# Side-chain changes in a minibinder against Stenotrophomonas acyl carrier protein

The target, acyl carrier protein from Stenotrophomonas: MKGNLRERDALSPTGFYDQYYADSGLDQEIVGELLEHVADELRLPSGKLRPGDRFSKELSPGEAHSWDSGYGVLIFELQSLARKRGIAVDRRVDSLDDYIRIMAGIY

The starting binder: SFLDVDINKKEVVDIMLNVAEQTLHVAREDGGYDKEGFRNMFLGELEKYAKFFLNKKEAKEAREEFEKFLKKLLAQ

Co-folded model of the target and the binder:
Amino acid sequence: MKGNLRERDALSPTGFYDQYYADSGLDQEIVGELLEHVADELRLPSGKLRPGDRFSKELSPGEAHSWDSGYGVLIFELQSLARKRGIAVDRRVDSLDDYIRIMAGIY
Amino acid sequence: SFLDVDINKKEVVDIMLNVAEQTLHVAREDGGYDKEGFRNMFLGELEKYAKFFLNKKEAKEAREEFEKFLKKLLAQ
Repeated sequence: MKGNLRERDALSPTGFYDQYYADSGLDQEIVGELLEHVADELRLPSGKLRPGDRFSKELSPGEAHSWDSGYGVLIFELQSLARKRGIAVDRRVDSLDDYIRIMAGIY
Repeated sequence: SFLDVDINKKEVVDIMLNVAEQTLHVAREDGGYDKEGFRNMFLGELEKYAKFFLNKKEAKEAREEFEKFLKKLLAQ
């Protein structure tokens, strides 16, 4: 786990939403589910993640290559759902916030 | 849950190309990457998704098409 993540206070899913997404108009349950899903896929503690964390930096698996299957699974899921909904997603997904906002908008 | 969609051969290839392109961007920002390792990993991921969504003939065609595009992507 990256040192920056270790030093952070842990937030509940509710605390994460209240602090970062309360004014977003996004569904609280969906944001919380997306947070937990990213954390589970990357094997990181969900309470330590922040919207500005980047998949290439704070969310990188450290000694492992950042291009391992975890990030790829998240992007595959996003593109599969988008195509089912008839939505084109051409934006890069660089941060946790990018993932959450794009996925929540597709739901 | 998120993989509970029905996607065809063209979509498997197109989505995997997008995934590979975005992942390559991440790999370059993380200070570089091993091209052969990247290629082998993505061929394995393609085969995994192709096996899940496609029949044997379609999976072979998807792998062949994806391998061509992946070679071009990594040559850049």

All structures and binding outcomes below were computed, and none was measured in an experiment.

## Threonine in place of Ile15, leucine in place of Ala27

Both changes lay in the binder's first helix, where Ile15 had touched target Phe76, Gln79, Ser80 and Arg83, and Ala27 had met target Trp67. Predicted binding went down sharply relative to the starting design, which remained the reference. The mutant could not be placed reliably. Small, polar threonine probably covered Phe76 poorly, although this pair alone could not separate the two effects.

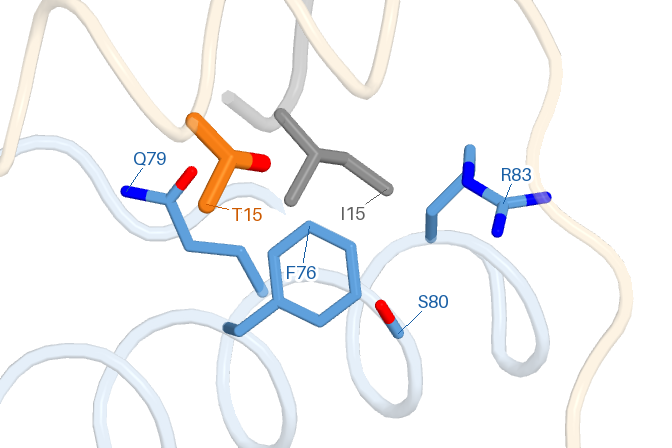
Threonine in place of Ile15 beside target Phe76, Gln79, Ser80 and Arg83, with the old side chain gray, the new one orange and target residues blue. Dashes in these pictures mark polar contacts in a single prediction; the discussion ignores those that don't recur across predictions.

## Serine in place of Phe2

Phe2, in the binder's opening loop, had rested against target His37, Glu77, Met103 and Tyr107. By the model's reckoning, the serine mutant was a far weaker binder than the reference. No dependable pose emerged, plausibly because serine was too small to replace the ring's broad nonpolar surface.

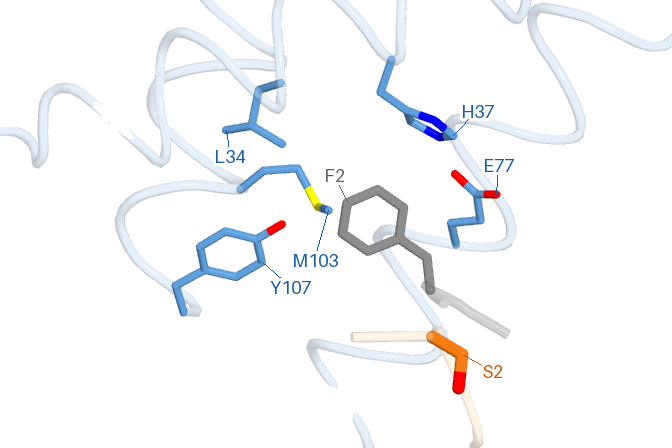
Serine in place of Phe2, overlaid on the reference pose, with target Leu34, His37, Glu77, Met103 and Tyr107.

## Histidine in place of Val5, glutamate in place of Ile15

The binder's loop residue Val5 had touched target Lys84, while Ile15 had covered the patch around target Phe76. Introducing both changes gave much looser predicted binding. The binder's position became uncertain. Burying a charge against an aromatic ring was a likely cost, though histidine may have contributed.

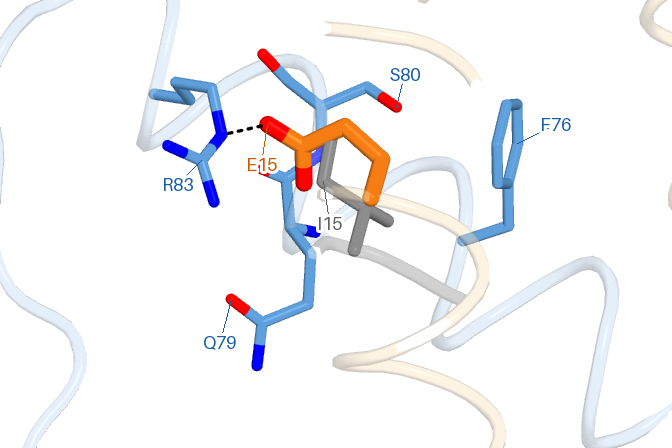
Glutamate in place of Ile15, with target Phe76, Gln79, Ser80 and Arg83.

## Isoleucine in place of Ala27, glutamine in place of Glu45

Binder Ala27 had contacted target Trp67, and Glu45, in the second helix, had only grazed target Ser69. Together, the changes hurt predicted binding. Without a trustworthy pose, the contacts could not show which was responsible.

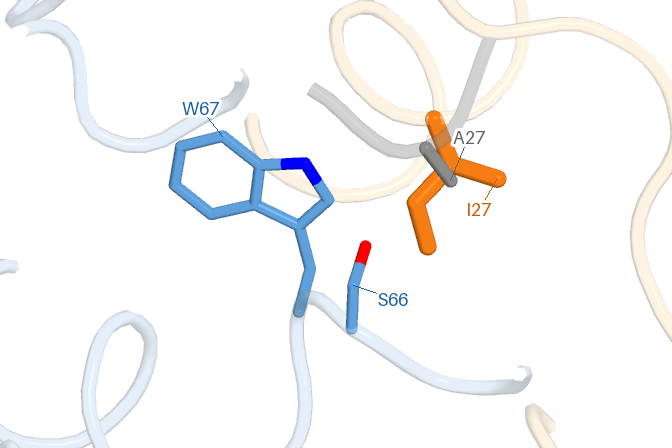
Isoleucine in place of Ala27, with target Ser66 and Trp67.

## Aspartate in place of Glu11, methionine in place of Phe42

Glu11, in the binder's first helix, had leaned on target Arg83, whereas Phe42, in the second, had made no lasting target contact. With both changes introduced, predicted affinity rose greatly, and this mutant became the reference.

Asp11 formed a salt bridge with target Arg83, and binder Val26 gained contact with target Phe55. Met42 stayed off the interface but may have adjusted how the binder's helices fitted together. The new bridge alone did not establish which change mattered.

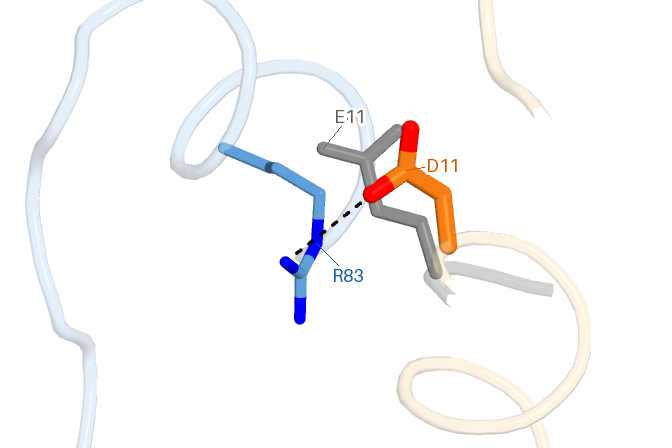
Aspartate in place of Glu11, with target Arg83.

## Tyrosine in place of Phe2, glutamate in place of Asp11

In the new reference, binder Phe2 touched target Leu34, His37, Glu77, Met103 and Tyr107, and Asp11 paired with target Arg83. Predicted binding stayed about level, so neither change was kept.

Tyr2 lost target Leu34 but hydrogen-bonded to target Tyr107, suggesting that either aromatic ring suited the site. Glu11 also made the salt bridge, which therefore did not require aspartate.

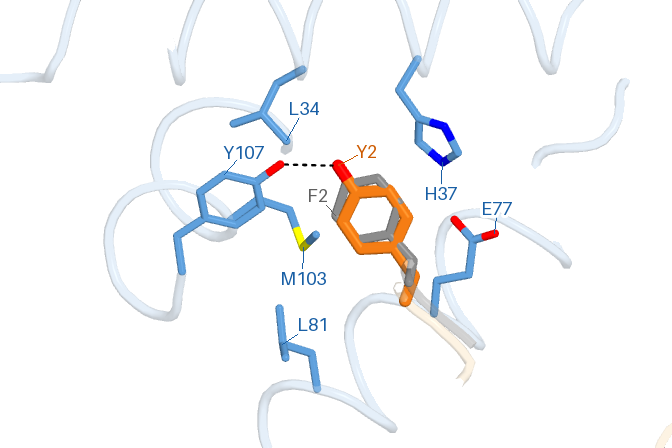
Tyrosine in place of Phe2, with target Leu34, His37, Glu77, Met103 and Tyr107.

## Tyrosine in place of Asp11, histidine in place of Ile15

Binder Asp11 and Ile15 had both contacted target Arg83, with Ile15 also reaching the target's Phe76 patch. The model rated this mutant far below the reference. It found no convincing arrangement, perhaps because a charge pair was removed just as a polar ring replaced a hydrophobic side chain.

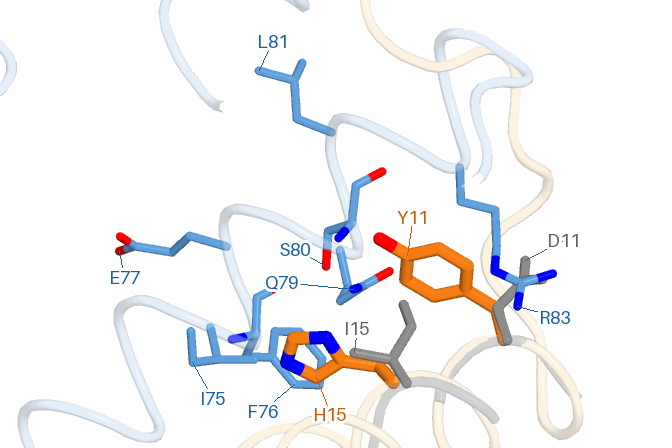
Histidine in place of Ile15 and tyrosine in place of Asp11, overlaid on the reference pose, near target Phe76, Gln79, Ser80 and Arg83.

## Tryptophan in place of Val26

Late in the binder's first helix, Val26 had nestled against target Phe55, Ser56 and Tyr71. Introducing tryptophan produced much looser modelled binding.

Trp26 reached the same residues, but binder Asn18 lost its hydrogen bond and packing with target Gln79, and binder Val19 lost target Gly72. The bulky ring probably shifted the helix, costing contacts several turns away.

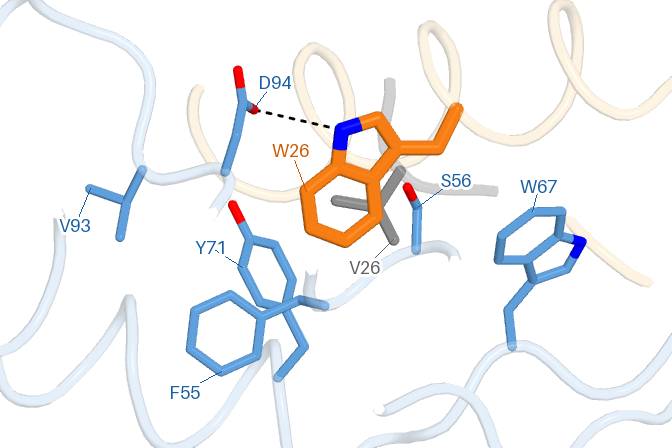
Tryptophan in place of Val26, with target Phe55, Ser56, Trp67 and Tyr71.

## Leucine in place of Ala27

Binder Ala27 had presented its methyl group to target Trp67. The change was neutral for predicted binding and was not kept. Leu27 touched the same ring, apparently gaining nothing from its extra size. This tolerance pointed to Thr15 as the liability in the first mutant, although the reference had since changed.

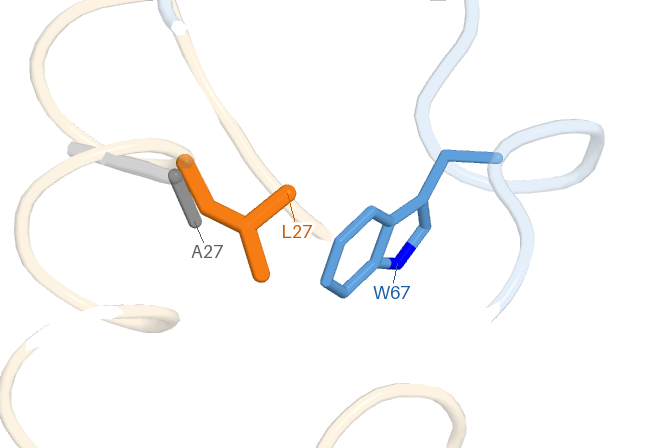
Leucine in place of Ala27, with target Trp67.

## Methionine in place of Glu29

Glu29, in the binder's first helix, had formed a salt bridge with target Arg54 and a hydrogen bond to target Ser56, while lying near the target's similarly charged Asp94. With methionine introduced, computed affinity fell.

Met29 retained only a backbone hydrogen bond to target Lys57, and binder Val26 lost target Phe55. The missing polar interactions seemingly outweighed both the relief from repulsion and new hydrogen bonds elsewhere to target Ser66.

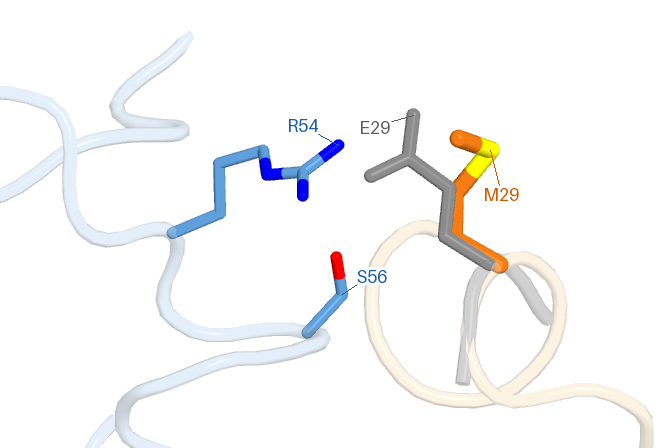
Methionine in place of Glu29, with target Arg54 and Ser56.

## Alanine in place of Asp30

Near the end of the same binder helix, Asp30 had touched target Ser56 and hydrogen-bonded to target Ser60. Predicted binding went up with alanine, and this mutant became the reference.

Ala30 kept only the Ser56 contact. The hydrogen bond may not have repaid the cost of stripping water from a carboxylate, and alanine also generally favors helices more than aspartate does.

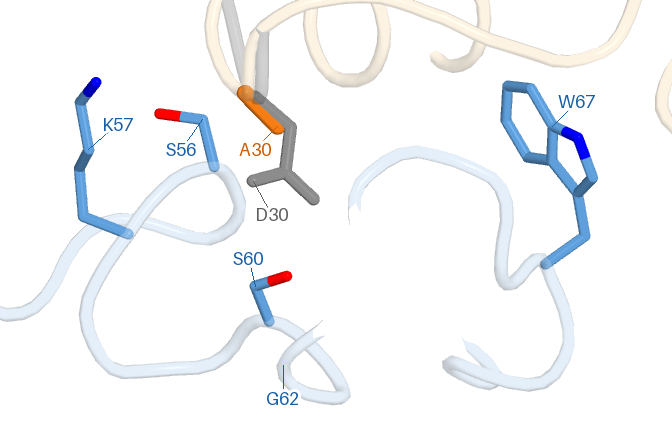
Alanine in place of Asp30, with target Ser56, Lys57, Ser60 and Trp67.

## Leucine in place of Met16

Met16, in the binder's first helix, had lain against target Phe76. By the model's estimate, the leucine mutant bound more weakly than the reference.

Leu16 still reached that ring, but binder Leu3 no longer did. Binder Val5 also lost target Lys84, and binder Asp14 lost a salt bridge to target Arg83. Branched leucine probably fitted among its neighbors less easily than flexible methionine.

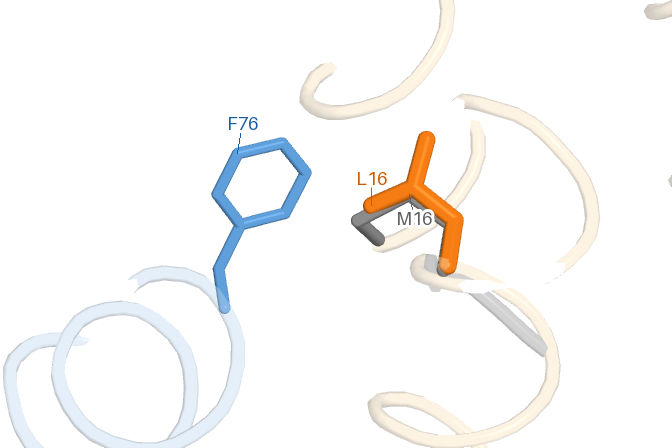
Leucine in place of Met16, with target Phe76.

## Leucine in place of both Ile7 and Glu45

The binder's loop residue Ile7 had contacted target Phe76, while Glu45 in this reference had merely brushed target Val73. Introducing both leucines gave tighter predicted binding, and the mutant became the reference.

Leu7 held on to Phe76, and Leu45 settled against target Ser69 and Gly72. Binder Asp4 gained a backbone hydrogen bond to target Lys84, while binder Ile15 lost target Ser80. Added packing by Leu45 was a plausible explanation, but neither leucine was tested alone.

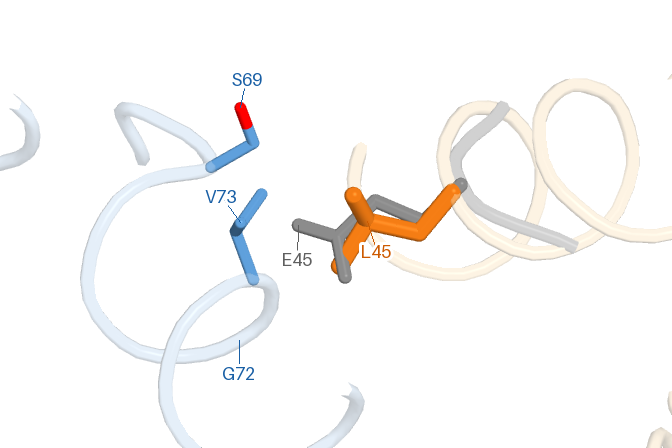
Leucine in place of Glu45, with target Ser69, Gly72 and Val73.

## Phenylalanine in place of Asp4

Asp4, in the binder's opening loop, had made that backbone hydrogen bond to target Lys84. The change had little effect on modelled binding and was not adopted. Phe4 found no stable partner, suggesting that the bond contributed little.

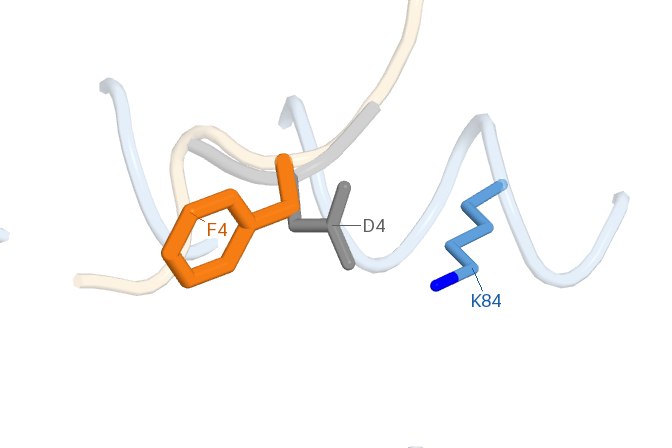
Phenylalanine in place of Asp4, with target Lys84.

## Arginine in place of Ile15, glutamate in place of Val26

Binder Ile15 had touched target Phe76, Gln79 and Arg83, and binder Val26 had touched target Phe55, Ser56 and Tyr71. With both changes introduced, predicted affinity fell steeply. No reliable complex resulted. Both charges probably sat poorly against aromatic surfaces, and arginine may also have repelled target Arg83.

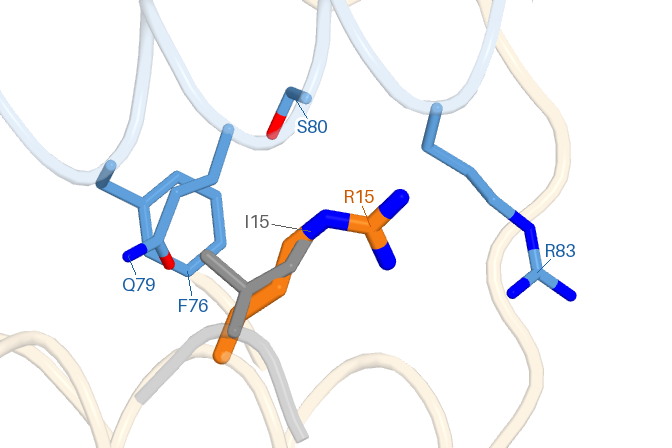
Arginine in place of Ile15, with target Phe76, Gln79, Ser80 and Arg83.

## Glutamate in place of Asp4

Binder Asp4 had engaged only target Lys84, through the backbone hydrogen bond. Predicted binding stayed put with glutamate, and the reference was retained. Glu4 made no persistent contact, while binder Val26 picked up target Trp67. The side chain at position 4 again appeared unimportant.

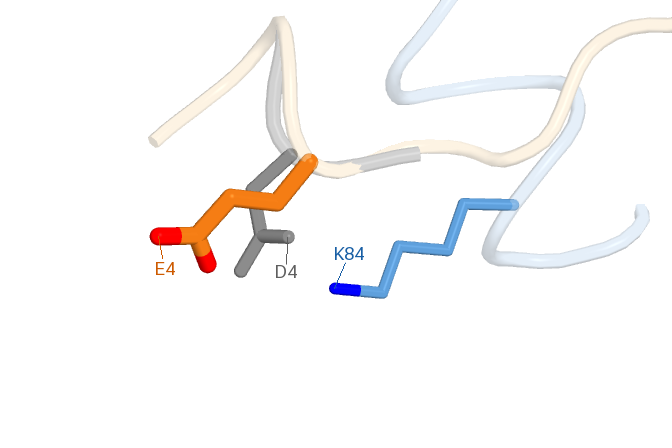
Glutamate in place of Asp4, with target Lys84.

## Glutamate in place of Asp11

Binder Asp11 had rested against target Arg83 in a salt bridge. The model judged the glutamate mutant about as good a binder as the reference, which stayed in place.

Glu11 preserved the bridge, binder Asp14 lost its own, and binder Phe2 gained target Leu34. Since either acid served, the earlier large gain more likely came from Met42, although direct contacts did not explain how.

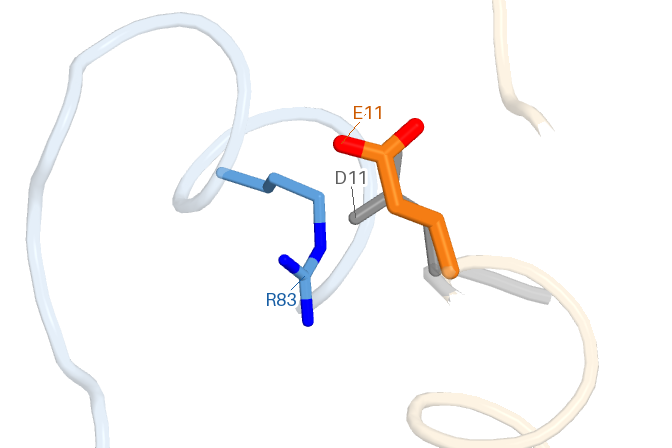
Glutamate in place of Asp11, with target Arg83.

## The resulting design and the target's preferences

The best design overall: SFLDVDLNKKDVVDIMLNVAEQTLHVAREAGGYDKEGFRNMMLGLLEKYAKFFLNKKEAKEAREEFEKFLKKLLAQ

It carried leucine in place of Ile7 and Glu45, aspartate in place of Glu11, alanine in place of Asp30 and methionine in place of Phe42. Its interface was modelled with confidence, and it was predicted to bind far better than the start.

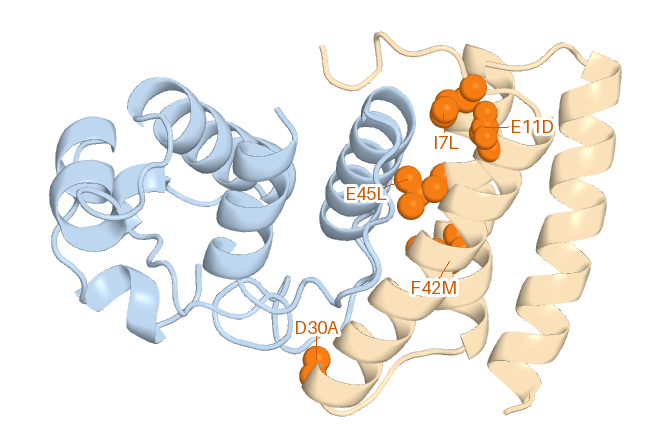
The final complex, with the target pale blue, the binder pale orange and side chains that differ from the start as orange spheres.

The predictions favored hydrophobic cover for the target's aromatic residues. Binder Leu3, Leu7, Ile15, Met16, Val19, Tyr49 and Phe53 surrounded target Phe76, while binder Thr23, Val26, Ala27 and Met41 covered the region of target Trp67 and Tyr71. On the binder, the preferred choices were an aromatic ring at position 2, isoleucine at 15, flexible methionine at 16, compact valine at 26 and alanine at 30. Methionine at 42 and leucines at 7 and 45 were favored within paired changes.

Polar contacts completed the modelled interface. The predictions favored binder Glu29 facing target Arg54 and Ser56, and accepted either acid at 11 facing target Arg83. Binder Asn18 and Gln22, never varied, hydrogen-bonded to target Gln79 and Tyr71, respectively. Binder position 4 was permissive, and 27 tolerated leucine.

The predictions argued against a small polar residue at binder position 2, leucine at 16, a bulky ring at 26 and removal of the acid at 29. Every mutant with a polar or charged residue at 15 also fared much worse, though each carried a second change.